Student: The target is a chemotaxis protein from Parvimonas, possibly just one domain of it. Its sequence is: MKKKILALVFTCILLAGCSNSQKEKELQTKVEQLEEKNKELEDTIKKLEESQKKYERLSKINKYVEDFTAKYTKSTMFAVATFNDETNSFNIQLLEQAASDVSRMIGYKNNGKVNKNVLDLWETEITGTAIEASNNLKNINVTVKILQPLDKTKTIVEVKDGNVIKDIMK

The starting design is a 77-residue minibinder: MRIEEKEEIIEEFREILLSYLKDASKKGKGKKFPNIFLSIFVSFIKAILANDGDEDEAEKIERFLTRKFILEANDIL

Folding the sequences together gives this model.
Amino acid sequence: MKKKILALVFTCILLAGCSNSQKEKELQTKVEQLEEKNKELEDTIKKLEESQKKYERLSKINKYVEDFTAKYTKSTMFAVATFNDETNSFNIQLLEQAASDVSRMIGYKNNGKVNKNVLDLWETEITGTAIEASNNLKNINVTVKILQPLDKTKTIVEVKDGNVIKDIMK
Amino acid sequence: MRIEEKEEIIEEFREILLSYLKDASKKGKGKKFPNIFLSIFVSFIKAILANDGDEDEAEKIERFLTRKFILEANDIL
């Protein structure tokens, strides 16, 4: 069946003059080249769209880093924020009296000397700060971390999408 | 009243409350302290800082002093 079809096609081309057969072959090659080019362009567009989404995400995070730092350098929870792209985390560093007071509360936990007022204070000021930050970064897929005041490699509270996933006071 | 004078008055009141807490703790009664004395301290600070003209600043000072008081009271208990 395929040989008979090819033979008929070849016969038709010979009867009509070879110029149509060469034009069809050139057009088919051009179609194949355009299809390859379209695929390359689609891949490029996809990469550019991914890059734009990444830029928009980082822009939102960096804007909130600035807004958080501006708010919390004027607050009783004196703190600054940074974003770590490798850990995908919004890191809150407590400073000065806030760092001292939080270290004191950690000491109470370690010594078994936490009363209800200390727990309520921690939940309101420490955990509440991380939840607020997480809610401002909702749908951005970022983990909010409050760093241990005396050892920045450790965290005391972690929140993602408004959900507390780590709290050393609990 | 000037802010330095307000701070001294608040500090004196804080020391009075902490002194009562120390005495109550020695008598085994200190575990009731946080709710009653905290409420009294907060109300006193708010009264002293009333009419400072900057309610946001007064709230910041009140929250800071309250935090400090909670931590000091916990050290006693």

Where do they meet?

Tutor: The binder's third helix lies against a largely helical site. The target offers nonpolar surface at M105, Y108, V118 and L121, charges at D101, R104 and E125, and loop residues such as T76, K113 and N115. All structures and binding outcomes here are computed, not measured. Each variant is compared with the incumbent, the best design so far.

Student: The binder's E72, on helix 3, only grazes the target's R104. What does E72D do?

Tutor: It comes out ahead in the prediction and becomes the incumbent. D72 forms a salt bridge with R104, so the shorter side chain probably places the same negative charge better.

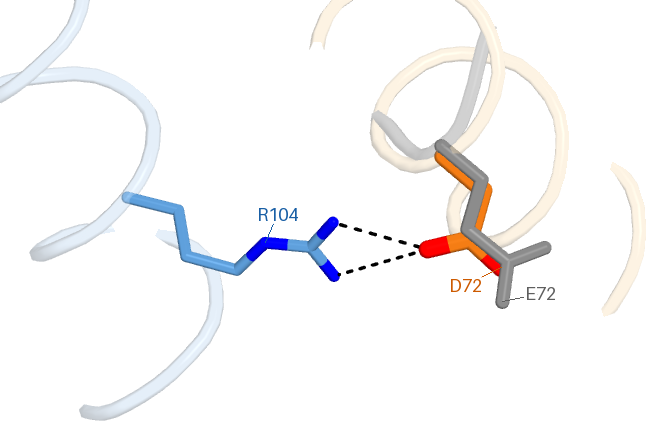
E72D beside the target's R104, with the old side chain gray, the new one orange and target residues blue. Here and below, any dashes link polar atoms that lie close in one sampled model; the text counts only contacts that most of the models share.

Student: What about K32E with K68Q? K32, on helix 2, has no lasting contact. K68, on helix 3, pairs with the target's D101 but lies near its positive R104.

Tutor: This variant is more likely to bind, by the model, and both mutations stay. Q68 hydrogen-bonds to D101, while E32 makes no lasting contact either. A neutral amide may satisfy D101 without repelling R104, though the two mutations aren't tested apart.

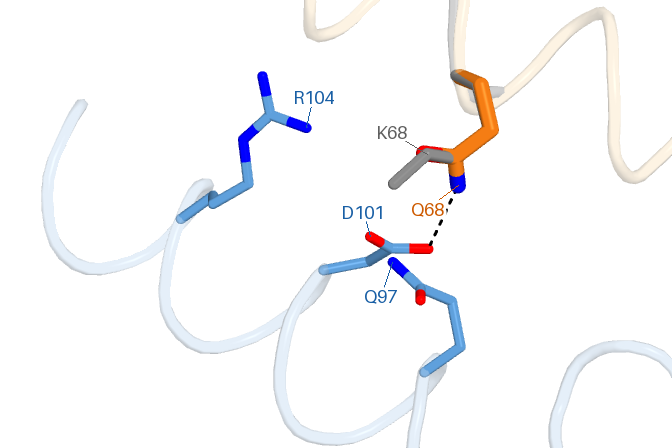
K68Q with the target's Q97, D101 and R104.

Student: And D72N with L77F? D72 has its salt bridge to the target's R104, and the binder's loop residue L77 brushes the target's K113.

Tutor: The pair is computed to be strongly unfavorable. N72 keeps just a hydrogen bond to R104, and F77 finds no stable partner. The binder's N35 and K60 also lose contacts with the target's N117 and S75. Losing the charge pairing plausibly hurts, but F77 may contribute.

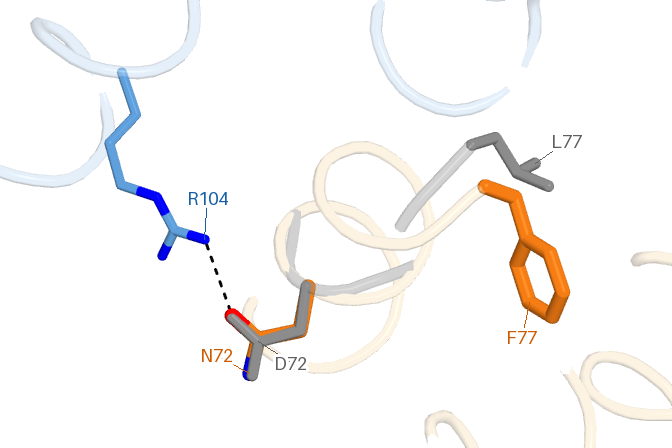
D72N and L77F with the target's R104.

Student: I40 on helix 2 and L65 on helix 3 make no persistent target contact. How do I40T and L65Y fare?

Tutor: They come out about level in the prediction, so the incumbent stands. Neither new residue engages the target, and the binder's K60 slips off the target's S75 at no evident cost.

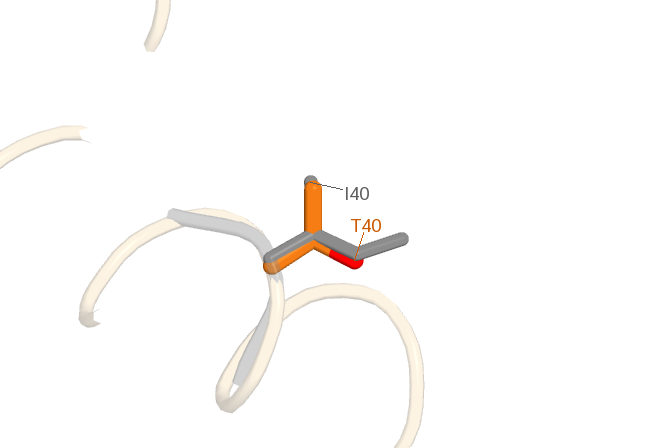
I40T, with no target residue near enough to draw.

Student: Take F64I with L71S, both on helix 3. F64 rests on the target's T76 and Q97. L71 nestles among its D101, R104, M105 and L121, with a backbone hydrogen bond to Y108.

Tutor: That variant is far less likely to bind, by the model, which cannot place it confidently. There are no reliable new contacts to read. Both side chains shrink, so lost packing is a reasonable guess, without saying which matters more.

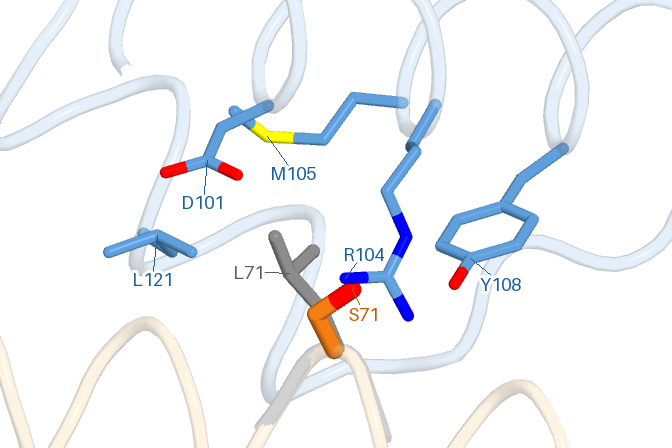
L71S overlaid on the incumbent's pose, with the target's D101, R104, M105, Y108 and L121.

Student: What happens with K6A? K6, on helix 1, has no regular partner on the target.

Tutor: It is computed to be roughly neutral and isn't kept. A6 has no partner either, which suggests this side chain matters little to the interface.

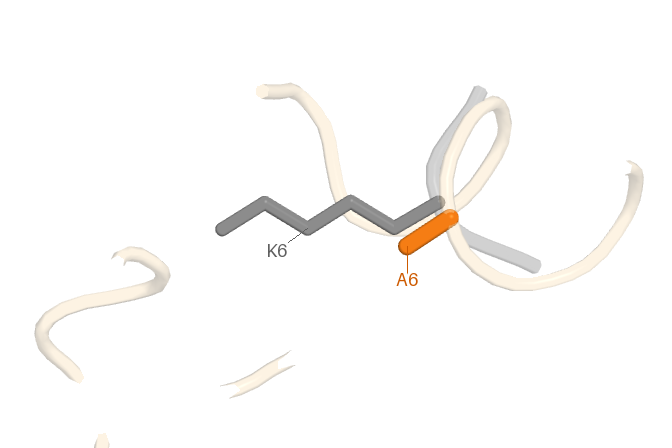
K6A, with no target residue close enough to show.

Student: How about I70Y with L71T? I70, on helix 3, lies against the target's N117, V118 and L121, and L71 occupies the neighboring patch around M105.

Tutor: They fall far behind in the prediction, with no dependable placement on the target. Tyrosine may crowd its spot, and threonine is shorter and more polar than leucine. Either could be responsible.

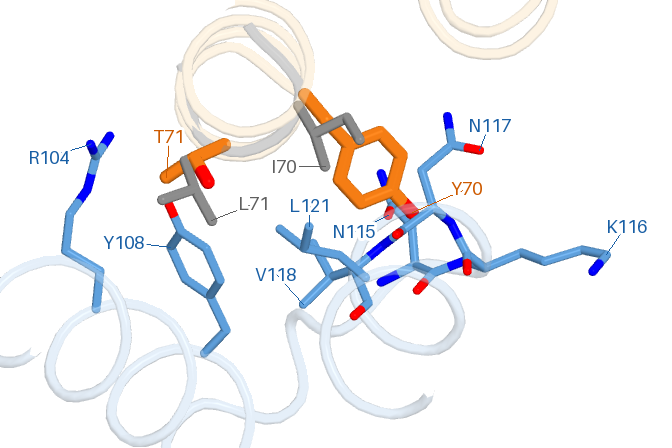
L71T and I70Y overlaid on the incumbent's pose, with the target's R104, Y108, N115, K116, N117, V118 and L121.

Student: Consider R67H and D75Y on helix 3. R67 salt-bridges the target's D101, hydrogen-bonds to its T76 backbone, and leans on those residues and L121. D75 salt-bridges the target's R104, hydrogen-bonds to Y108 and the K113 backbone, and lies against Y108.

Tutor: Together they are computed to be unfavorable. H67 rests on L121 and E125, and Y75 only on Y108. The binder's Q68 and N74 gain contacts, while its K60 and F64 lose some. The vanished salt bridges are a likely cause, though their shares are unknown.

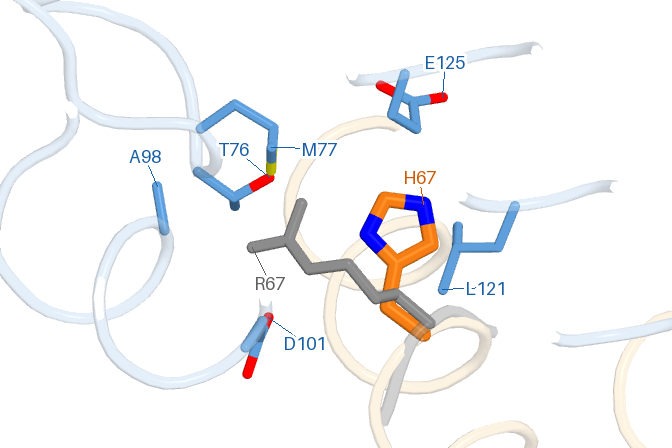
R67H with the target's T76, M77, A98, D101, L121 and E125.

Student: And L38F with L71K? L38, on helix 2, just skims the target's N117, while L71 sits against its M105 and L121.

Tutor: By the model, binding is much less likely, and no convincing complex emerges. Lysine would bring a positive charge onto nonpolar surface beside the target's R104, presumably a poor match. An effect of F38 can't be excluded.

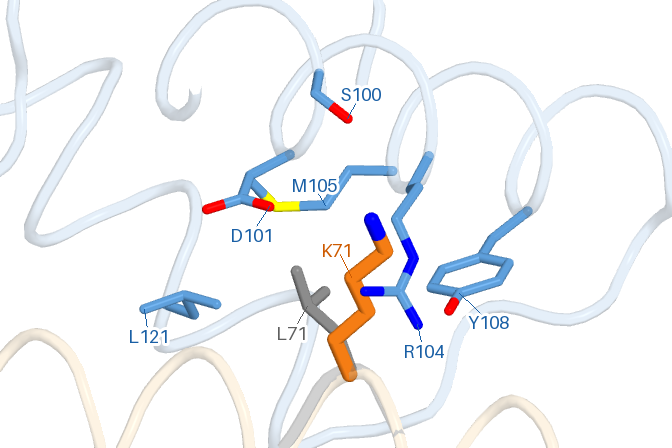
L71K overlaid on the incumbent's pose, with the target's S100, D101, R104, M105, Y108 and L121.

Student: What does I70L do, given that I70 touches the target's N117, V118 and L121?

Tutor: It comes out behind in the prediction. L70 touches the same residues, so its own contacts don't explain that. Elsewhere, the binder's R67 and Q68 gain contacts, but its K60 leaves the target's S75 and T76, and its N74 leaves V118. Perhaps the different branching shifts the helix.

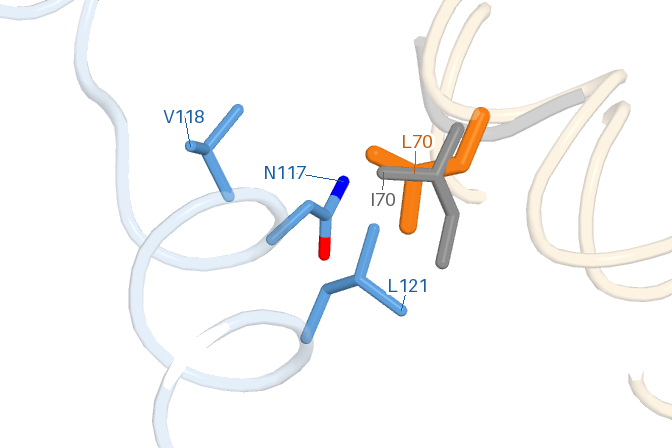
I70L with the target's N117, V118 and L121.

Student: What about L71S alone, replacing the leucine that lies among the target's D101, R104, M105 and L121?

Tutor: It is computed to be highly unfavorable, again without a trustworthy pose. So this mutation suffices for a collapse like the one seen with F64I, whose own effect remains unknown. With the threonine and lysine variants, it suggests that position 71 needs nonpolar bulk.

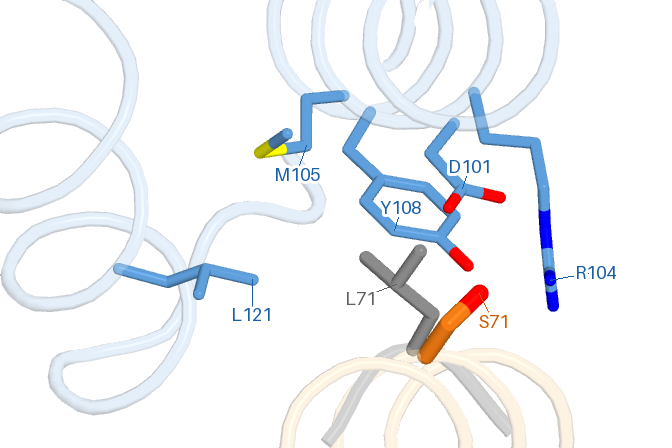
L71S alone overlaid on the incumbent's pose, with the target's D101, R104, M105, Y108 and L121.

Student: On helix 3, R63 salt-bridges the target's E125, and Q68 hydrogen-bonds to its D101. How do R63G and Q68Y fare?

Tutor: The prediction puts them far behind. G63 hardly reaches the target's T76, and Y68 lies on Q97 and D101 without the hydrogen bond. The binder's R67 picks up E125 and its N74 gains contacts with N115, but its K60 and L71 lose some. Lost polar pairings may be to blame, and glycine could also loosen the helix.

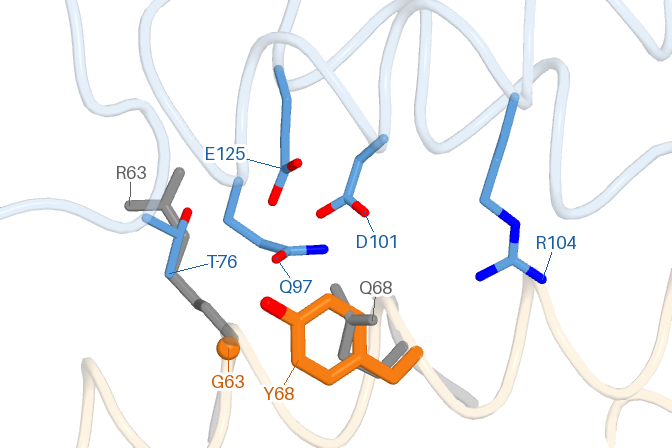
Q68Y and R63G with the target's T76, Q97, D101, R104 and E125.

Student: The binder's N74, on helix 3, touches the target's Y108 and V118 and hydrogen-bonds to N115 and the K113 backbone. What about N74L?

Tutor: It is less likely to bind, by the model. L74 keeps only Y108, and the binder's L71 shifts from M105 and L121 toward Y108. Leucine's side chain cannot make hydrogen bonds, which probably matters beside this loop.

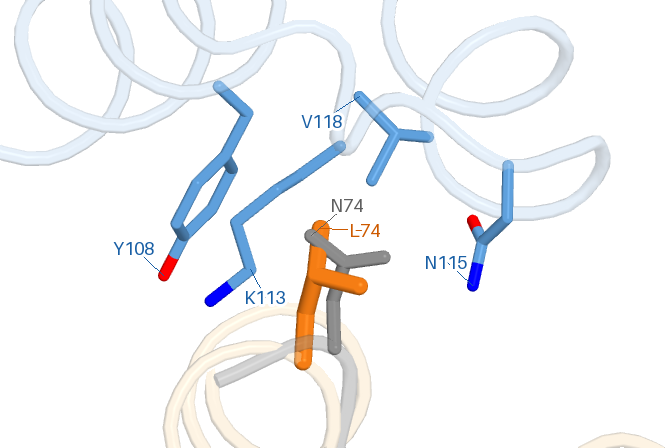
N74L with the target's Y108, K113, N115 and V118.

Student: And P34V with N35D, on helix 2? P34 grazes the target's N117, and N35 hydrogen-bonds to it.

Tutor: The pair is computed to be favorable and joins the incumbent. V34 still only grazes N117, and D35 has no lasting contact, so the contacts don't explain the gain. Replacing proline might steady the helix, but that is conjecture.

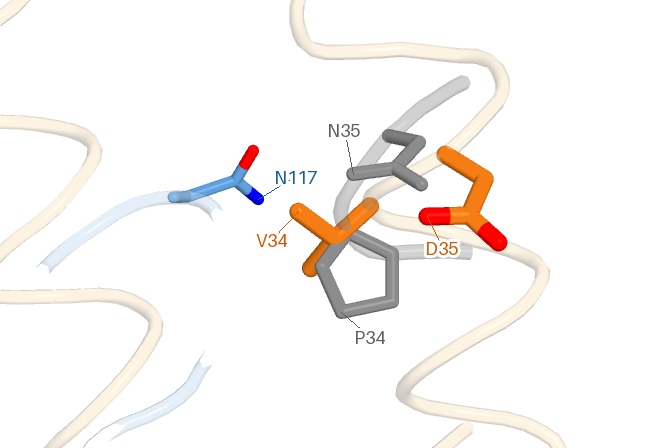
N35D and P34V with the target's N117.

Student: What of D52L with N74Q? The binder's D52 is in a loop with no stable target contact, and its N74 has those hydrogen bonds to the target's K113 and N115.

Tutor: This variant lands far behind in the prediction. L52 doesn't engage the target, while Q74 keeps asparagine's contacts and adds more with N115. However, the binder's F64 leaves Q97 and its R14 nears the like-charged R104, though R67 gains a bridge to E125. The longer amide may displace the binder, or L52 may disturb its loop.

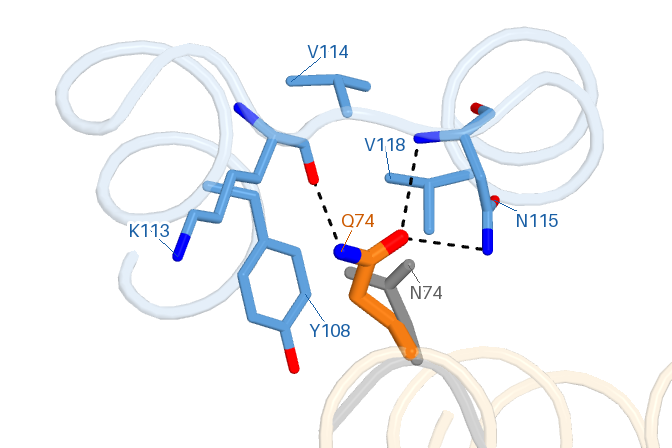
N74Q with the target's Y108, K113, V114, N115 and V118.

Student: Which design is best overall?

Tutor: The one carrying K32E, P34V, N35D, K68Q and E72D. It has a confidently modelled interface and comes out far ahead of the start in the prediction: MRIEEKEEIIEEFREILLSYLKDASKKGKGKEFVDIFLSIFVSFIKAILANDGDEDEAEKIERFLTRQFILDANDIL

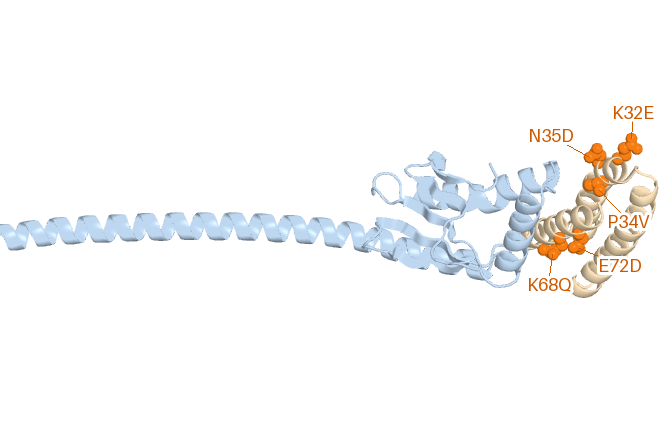
The final complex, with the target pale blue, the binder pale orange and side chains that differ from the start as orange spheres.

Student: So what does this target want from a binder?

Tutor: The predictions favor a helix with a nonpolar center: L71 against the target's M105 and L121, and I70, in preference to leucine, against its V118 and L121. The binder's F64 adds packing on T76 and Q97.

Around that center, they favor matched polar groups, although much of the evidence comes from paired mutations. The binder's D72 and D75 face the target's R104, R63 and R67 meet its E125 and D101, and neutral Q68 sits near both D101 and R104. The binder's short N74 amide bonds to the target's K113 and N115.

They argue against small polar or charged residues at 71, leucine at 74, giving up salt bridges, and probably positive charge near the target's R104. Extra contacts alone don't guarantee better predicted binding.